Engineer: The site here poses a mixed problem. A greasy helical face wants nonpolar side chains packed against it, but it is ringed by acidic residues, and a nearby loop has backbone groups that can hydrogen-bond. A binder has to satisfy all three at once. The target is a DUF3303 family protein from Thorarchaeota archaeon, possibly just one domain of it, and the binder is a 79-residue helical minibinder.

Target sequence: MKFIVSFDGGDIETAKKKIEDFNKMFEKAVQAGLPSGKSFSPLYVYANIQGGFQLFEAENAETLAAMAIFYEDSDFTFIPILEMSEAFELKEKIDKASKS

Starting binder: SSLREQLLEILLEGVREAKRIAPGASREELERVIRRFVDRAVEKAEAIDDPEKLERIVRRLKEWASAIILLLLAEEANQ

Predicted complex (target, then binder):
Amino acid sequence: MKFIVSFDGGDIETAKKKIEDFNKMFEKAVQAGLPSGKSFSPLYVYANIQGGFQLFEAENAETLAAMAIFYEDSDFTFIPILEMSEAFELKEKIDKASKS
Amino acid sequence: SSLREQLLEILLEGVREAKRIAPGASREELERVIRRFVDRAVEKAEAIDDPEKLERIVRRLKEWASAIILLLLAEEANQ
Repeated sequence: MKFIVSFDGGDIETAKKKIEDFNKMFEKAVQAGLPSGKSFSPLYVYANIQGGFQLFEAENAETLAAMAIFYEDSDFTFIPILEMSEAFELKEKIDKASKS
Repeated sequence: SSLREQLLEILLEGVREAKRIAPGASREELERVIRRFVDRAVEKAEAIDDPEKLERIVRRLKEWASAIILLLLAEEANQ
């Protein structure tokens, strides 16, 4: 599953540290025998330099559990995202499951 | 084990149970199972003294619940 991992109110160095700490949580999860995710975009900074985001992919539900618990820093926001085609496919499958 | 390890074990138990029922489960059934484990995790997390840290963990548990339901529905649909 893909996410926007966003942050607010930081300078570029604070943003880099937050992302590094986030990635270290997945290293701990891997050491505990869990699969990890990874970033699949550059770190983007908003043009006003007041925050930024990176796209991140978690490969499985266990990685999502690690994301919820092992994050020690302040307020990252995790926004689940789908490509438009994926969203249509998922909606159709959910609608069919609800009618079964 | 640390509080974080205990919380992680609760969530991983929730993952295993949700995966066990996902074949043939409705979205509502998945939500009910996941909510049970979220509630257990929140109860355990209430030992945290820091109100801001507790609020962040509770928010993340709710975000996790939403994400895992979508992930499991998507995985089941690809089977």

How does the starting binder sit on that site?

Analyst: Everything I say about structure or binding is a computer prediction; none of it has been measured at the bench. In the model, binder helix 1 lays L7, L8 and L11 against the target's A65, I69 and F70, while its R4 and K19 pair with the target's E72 and E62. Binder helix 3 runs alongside, with W64, I68 and L71 over the target's A61, L64 and A68, and R60 bonded to the loop backbone at S74. Each round tests mutations on the current lead, and they stay only if the prediction improves.

Engineer: First round: L71->F with A74->L, both on helix 3. L71 packs on the target's M1, A61 and L64; A74 only grazes its L90. What happens to affinity for the target when this pair is introduced?

Analyst: Predicted affinity rises, so both mutations carry forward. F71 keeps all of L71's contacts and adds the target's E59 and N60, while L74 reaches its L82 and E86. The unchanged L70 now packs on the target's M1 and L90 too. Larger nonpolar side chains probably cover more of this surface, though the pair can't be split.

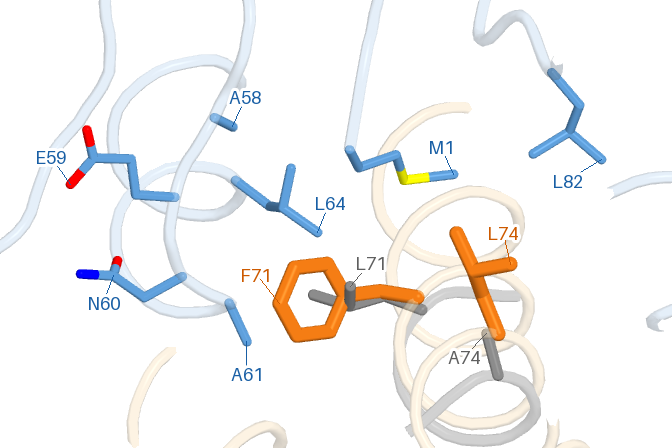
L71->F and A74->L in the binder, with the target's M1, A58, E59, N60, A61, L64 and L82; old side chains are gray, new ones orange and target residues blue. Here and below, any dashes link polar atoms that lie close in one sampled model; the text counts only contacts that most of the models share.

Engineer: Next, K53->Y with L70->R. In the current lead, K53 sits loosely by the target's E72 and D73, and L70 packs on its M1 and L90. Good idea or bad idea for binding?

Analyst: Bad idea; binding is predicted to drop, and the lead stays as it was. Y53 does gain a hydrogen bond to the target's E72, but R70 keeps only M1 and loses L90. A likely cost is putting a charged side chain where a nonpolar one was packing, although the tyrosine may share the blame.

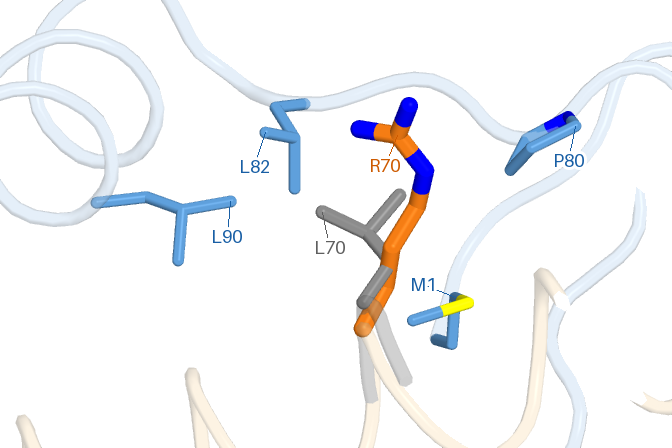
L70->R in the binder, beside the target's M1, P80, L82 and L90.

Engineer: Now L12->V on helix 1 and R59->Y on helix 3. L12 packs on the target's E62, and R59 brushes its S74 and F76. Would that be a step backward for this binder?

Analyst: Yes, a large one: binding is expected to worsen badly, and the lead is unchanged. The model can't settle on a trustworthy placement for this version, so there are no new contacts to read. Valine is smaller than leucine and tyrosine lacks arginine's charge, but nothing here shows which change matters.

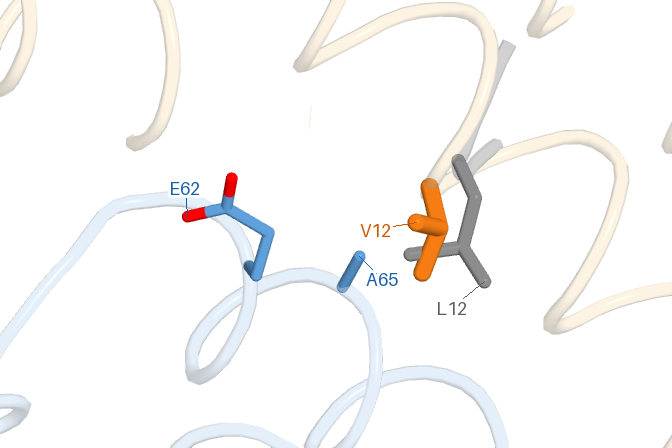
L12->V in the binder, beside the target's E62 and A65.

Engineer: K53->R with W64->A, then. K53 still only grazes the target's E72 and D73, while W64 packs on its L64 and A68. What happens to affinity for the target?

Analyst: Predicted affinity rises, and this pair joins the lead. R53 packs on the target's E72 and forms a salt bridge with it. A64 retains only slight contact with L64 and A68, and the binder's A67 lets go of the target's F3, but R60 gains a hydrogen bond to S74. The new charge pairing may repay the lost tryptophan contacts; the pair doesn't prove it.

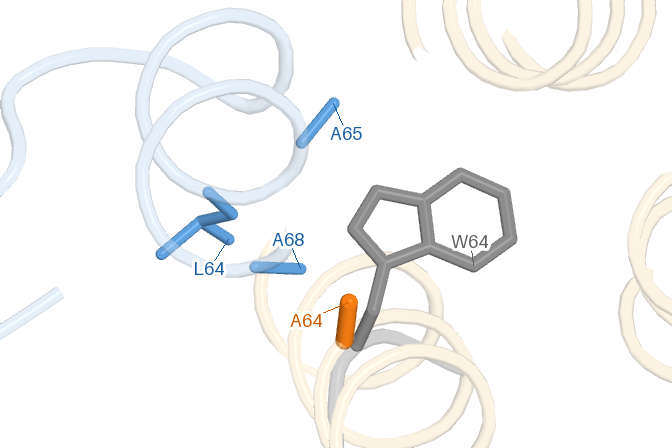
W64->A in the binder, beside the target's L64, A65 and A68.

Engineer: Hey, L8->M with F71->Y: good idea or bad idea? L8 packs on the target's L34, A65, I69 and F70; F71 covers its M1, E59, N60, A61 and L64.

Analyst: Bad idea, with a plain predicted drop. The lead holds. M8 swaps the target's L34 for A66, and Y71 loses E59. Elsewhere, R60 loses its hydrogen bond to the backbone of the target's Y71, and the binder's I68 loses A61. Tyrosine's added hydroxyl may suit this largely nonpolar pocket poorly, but the methionine is not ruled out.

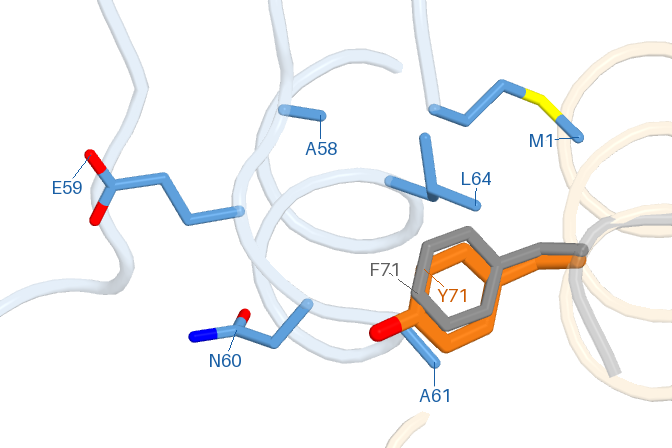
F71->Y in the binder, beside the target's M1, A58, E59, N60, A61 and L64.

Engineer: Let's try L61->K and L73->A. L61 hardly meets the target's I69, while L73 packs on its L90 and K93. Would this be a step backward?

Analyst: Yes, binding is predicted to worsen, so neither is kept. K61 does make a salt bridge with the target's E72, but A73 touches nothing steadily. R53 shifts too, adding a salt bridge to D73 while losing its packing on E72, and R60 loses its hydrogen bond to S74. The small alanine probably gives up more nonpolar contact than the extra charge returns.

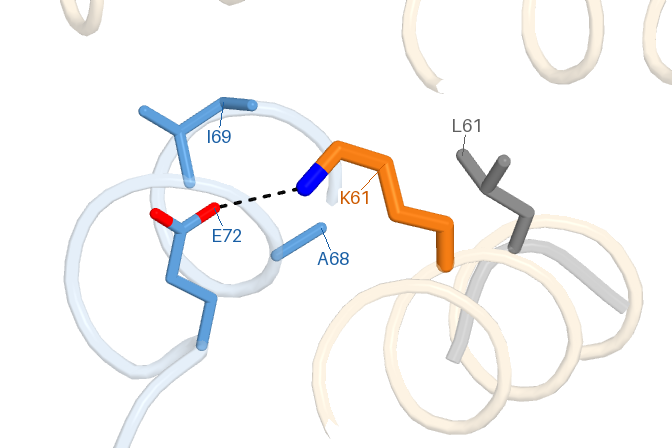
L61->K in the binder, beside the target's A68, I69 and E72.

Engineer: What happens to affinity with A67->D and N78->R? A67 packs on the target's L64, and N78 barely meets its E89.

Analyst: Predicted affinity rises by a large margin, and both mutations carry forward. R78 packs on the target's E86 and forms salt bridges with E86 and E89. D67 packs on M1 and F3. R60 also packs on the target's Y71 and bonds to the backbone of E72, though it gives up its hydrogen bond to S74's side chain and its packing on F78. Arginine's positive charge plainly suits the two glutamates; the contacts say less about why aspartate would help.

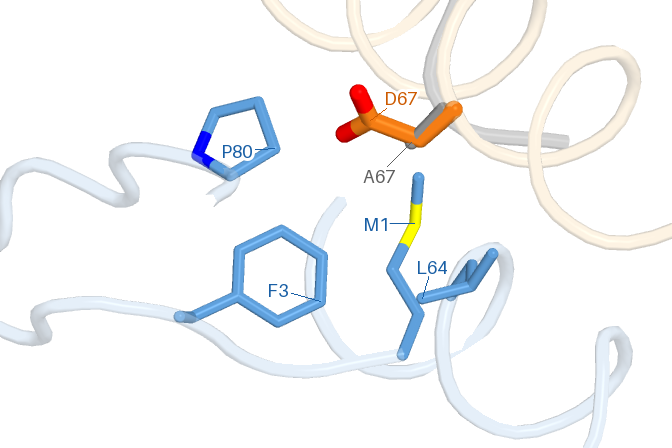
A67->D in the binder, beside the target's M1, F3, L64 and P80.

Engineer: From that new lead, L12->N with A64->E. L12 packs on the target's E62, and A64 just skims its L64 and A68. Good idea or bad idea for binding?

Analyst: Bad idea; predicted binding drops sharply, and the lead stays put. N12 has only faint contact with the target's E62 and A65, while E64 packs on A68. R60 loses its bond to E72's backbone, and R78 loses both its packing on E86 and its salt bridge with E89. Shorter, polar asparagine is probably a poor stand-in for leucine, but glutamate arrives at the same time.

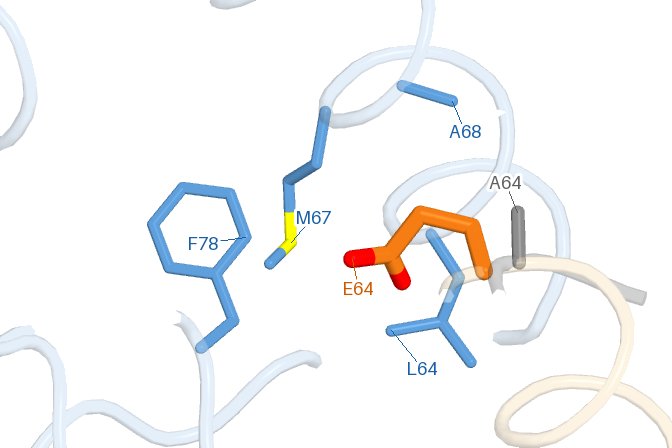
A64->E in the binder, beside the target's L64, M67, A68 and F78.

Engineer: Two arginines next: R53->D and R60->L. R53 packs on and salt-bridges the target's E72. R60 packs on A68, Y71 and E72, and its side chain hydrogen-bonds to the backbone of Y71, E72, S74 and F76. A step backward for this binder?

Analyst: Yes, a big one by prediction, and both are dropped. D53 has no steady contact, and L60 keeps only the target's A68 and E72, with none of the backbone hydrogen bonds. Aspartate would repel the like-charged E72, and leucine's side chain cannot hydrogen-bond. Either could hurt, and this round doesn't separate them.

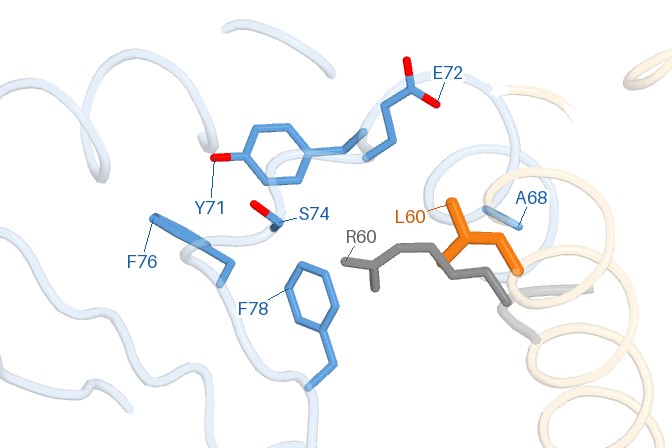
R60->L in the binder, beside the target's A68, Y71, E72, S74, F76 and F78.

Engineer: What happens to affinity for the target with I68->F and L74->H? I68 packs on the target's L64, L74 on its E86.

Analyst: Predicted affinity falls a long way; the lead is unchanged. Oddly, F68 touches more, packing on the target's A61, L64 and A65, while H74 moves to L82. But the binder's L8 loses A66, and R60 loses both its packing on Y71 and its bond to E72's backbone. The bulkier phenylalanine may disturb the surrounding fit, so more contact at one position need not mean better binding.

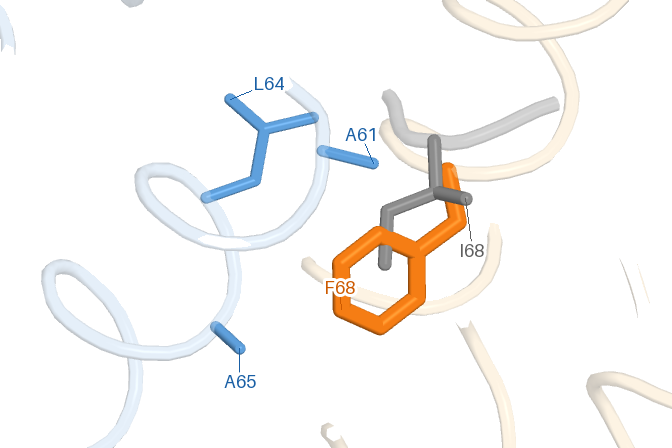
I68->F in the binder, beside the target's A61, L64 and A65.

Engineer: Hey, V15->A with A64->M: good idea or bad? V15 packs on the target's A61 and E62; A64 only skims L64 and A68.

Analyst: Bad idea, with a large predicted loss, so the lead stands. A15 still reaches A61 and E62, M64 packs on the target's A65 and A68, and the binder's R16 even gains a salt bridge with E62. Against that, L11 loses A65, and R60 loses Y71 and its bond to E72's backbone. Those losses may contribute, but the contacts don't fully explain so large a fall.

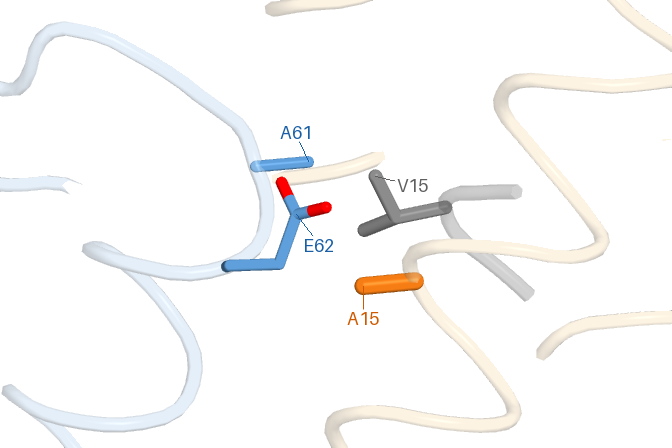
V15->A in the binder, beside the target's A61 and E62.

Engineer: E28->H on helix 2 and I57->Y on helix 3. E28 makes no steady contact with the target, and I57 packs on its E72. Would that be a step backward?

Analyst: Yes, binding is predicted to worsen greatly, and neither is retained. H28 scarcely meets the target's S100, while Y57 adds I69 to E72. Meanwhile L74 trades E86 for L82, R60 loses Y71, and A77 loses E89. Tyrosine's larger ring may push its neighbors out of place, though the histidine can't be excluded.

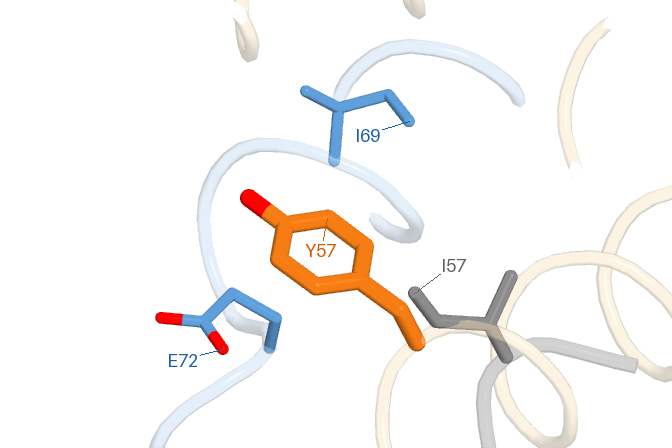
I57->Y in the binder, beside the target's I69 and E72.

Engineer: What happens to affinity with R53->S and F71->M? R53 holds the target's E72 through packing and a salt bridge; F71 packs on M1, E59, N60, A61 and L64.

Analyst: Predicted affinity falls heavily, and the lead remains. S53 hardly reaches E72, and M71 loses only E59. The binder's R56 picks up a salt bridge with E72, yet R60 loses its hydrogen bond to that residue's backbone. Serine is short and uncharged, so it can't replace R53's pairing; losing the aromatic ring at 71 may add to the harm.

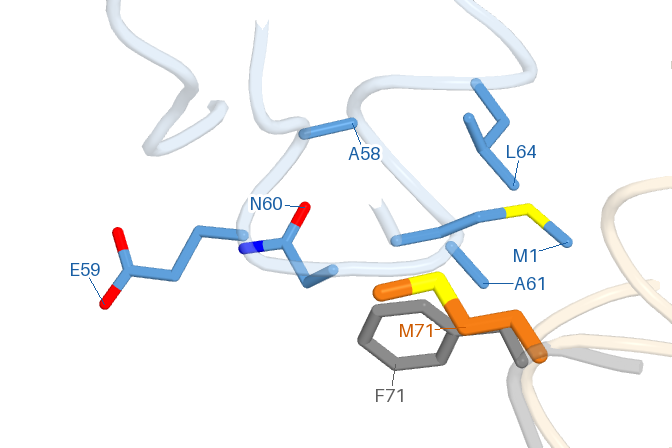
F71->M in the binder, beside the target's M1, A58, E59, N60, A61 and L64.

Engineer: Good idea or bad idea: K19->Y with L73->Q? K19 salt-bridges the target's E62, and L73 packs on its L90.

Analyst: Bad idea; binding is expected to drop, plainly rather than drastically. The lead holds. Y19 just grazes A61, and Q73 has only weak contact with L90 and K93. R60 gains a hydrogen bond to S74, but the binder's L8 loses A66 and A77 loses E89, while L74 moves from E86 to L82. Tyrosine lacks the charge to pair with E62, and polar glutamine likely suits L90 less well than leucine.

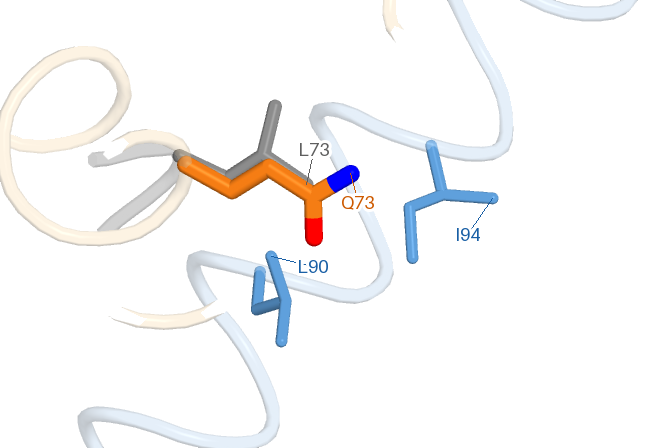
L73->Q in the binder, beside the target's L90 and I94.

Engineer: Now L7->F and R27->G. L7 packs on the target's I69, and R27 lightly touches I94. Is that a step backward for this binder?

Analyst: Yes, binding is predicted to worsen, and the lead is kept. F7 still packs on I69, and G27 has no steady contact. That small loss hardly accounts for the result. Phenylalanine's extra bulk may fit less comfortably, but the contacts don't show it.

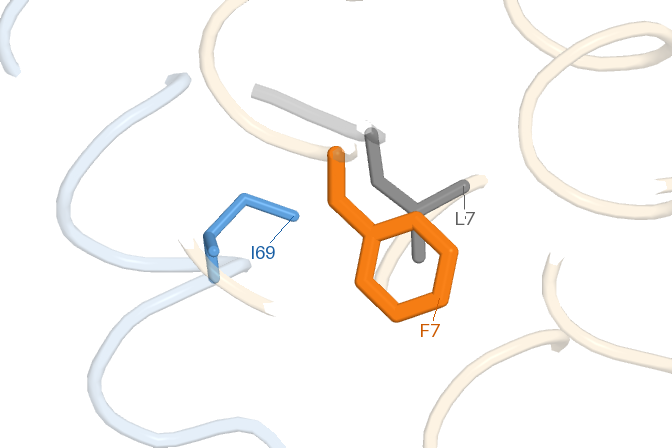
L7->F in the binder, beside the target's I69.

Engineer: R4->L with R60->L. R4 packs on the target's I69 and E72 and salt-bridges E72; R60 still has its packing and its set of backbone hydrogen bonds. What happens to affinity?

Analyst: Predicted affinity falls far, so the lead is untouched. L4 still packs on I69 and E72 but has no charge for a salt bridge. L60 again keeps A68 and E72 and loses Y71 and every backbone hydrogen bond. The binder's R56 does form one to E72's backbone. Losing two arginines' polar interactions is the likely problem, in unknown proportions.

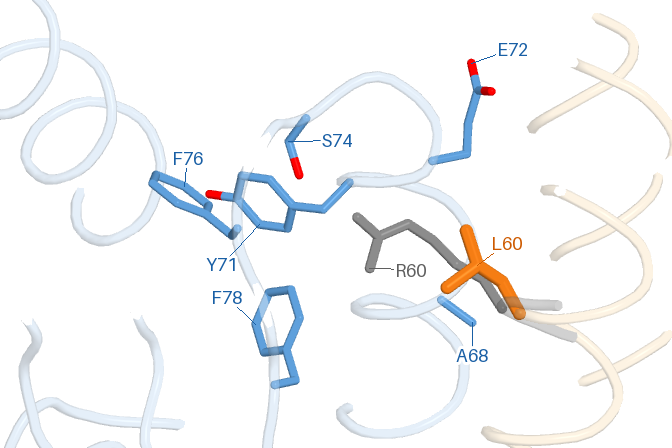
R60->L in the binder, here tested with R4->L, beside the target's A68, Y71, E72, S74, F76 and F78.

Engineer: Hey, R4->I with L73->Q: good or bad for binding? R4 has the same hold on I69 and E72, and L73 packs on the target's L90.

Analyst: Bad; the predicted drop is large, and the lead stays. I4 packs on I69 and F70 but leaves E72 behind. Q73 only brushes L90, L74 shifts from E86 to L82, A77 loses E89, and R78 loses its packing on E86. Isoleucine can't supply R4's positive charge, which is a plausible part of the loss alongside the glutamine.

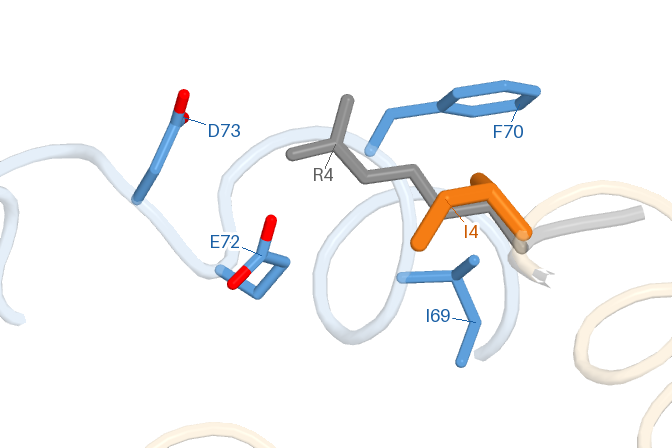
R4->I in the binder, beside the target's I69, F70, E72 and D73.

Engineer: And R4->V with D67->E? R4 packs on I69 and E72 and salt-bridges E72, while D67 packs on the target's M1 and F3. Would that be a step backward?

Analyst: Yes, far backward by prediction, and neither mutation is adopted. V4 packs on I69 and F70, again without E72. E67 keeps M1 and F3, so its contacts offer no explanation. R60 loses its packing on E72 and its bond to that backbone. The missing charge at position 4 is a reasonable suspect, but the longer acid at 67 isn't cleared.

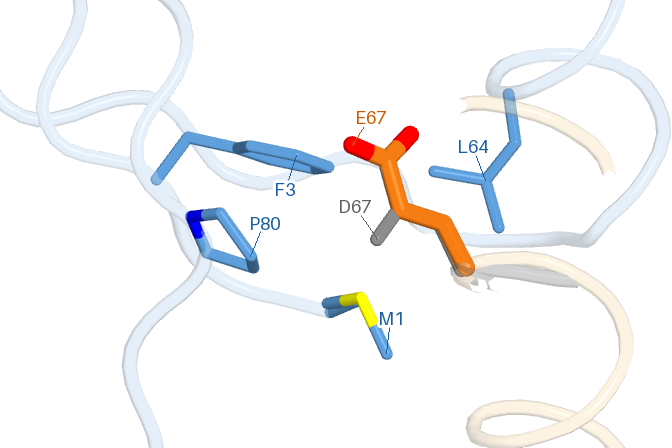
D67->E in the binder, beside the target's M1, F3, L64 and P80.

Engineer: So which design comes out on top, and what does it carry?

Analyst: The best is the lead that includes K53->R, W64->A, A67->D, L71->F, A74->L and N78->R. It is predicted to bind far better than the starting binder, and its modelled interface is confident.

Final binder: SSLREQLLEILLEGVREAKRIAPGASREELERVIRRFVDRAVEKAEAIDDPERLERIVRRLKEAASDIILFLLLEEARQ

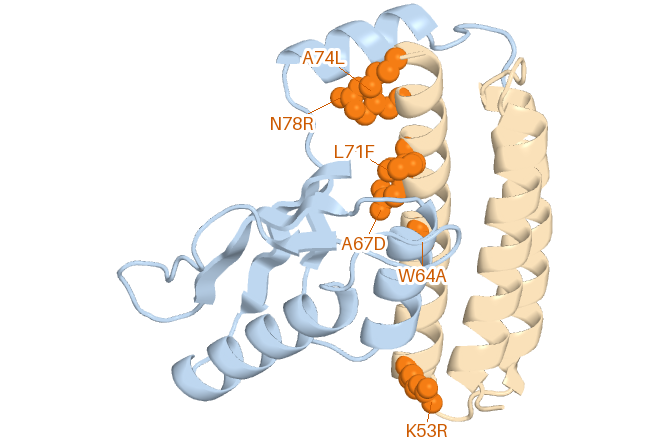
The whole final complex, with the target in pale blue, the binder in pale orange and the side chains that differ from the start as orange spheres.

Engineer: What does this target want from a binder?

Analyst: The predictions favor a nonpolar core with positive charges around it. On helix 1, that core is L7, L8, L11, L12 and V15, along the target's A61, A65, I69 and F70 and beside E62. Every replacement tried at 7, 8, 12 or 15 came in a losing pair, including conservative ones. On helix 3, F71 covers M1, A61 and L64, and both tyrosine and methionine there sat in losing pairs. I57, I68, L70 and L73 are also best left nonpolar and close to their present size.

Engineer: And the charges?

Analyst: Keep arginine at 4 and 53 for the target's E72, lysine at 19 for E62, and arginine at 78 for E86 and E89. Losing R4's charge accompanied a large predicted fall three times, and R53->D and R53->S each did so once. Keep R60 as well, since its side chain holds the loop backbone from Y71 to F76; both leucine trials fell far, though each also removed another arginine.

Engineer: What should a designer avoid?

Analyst: Avoid acids facing E72, polar or charged side chains in the nonpolar core, and extra bulk where the packing is already close. Small alanine at 64 looks acceptable, as glutamate and methionine there both came in losing pairs. Aspartate at 67 is favored but poorly explained. Since every round changed two residues, these are leanings about positions, not proof for any single mutation.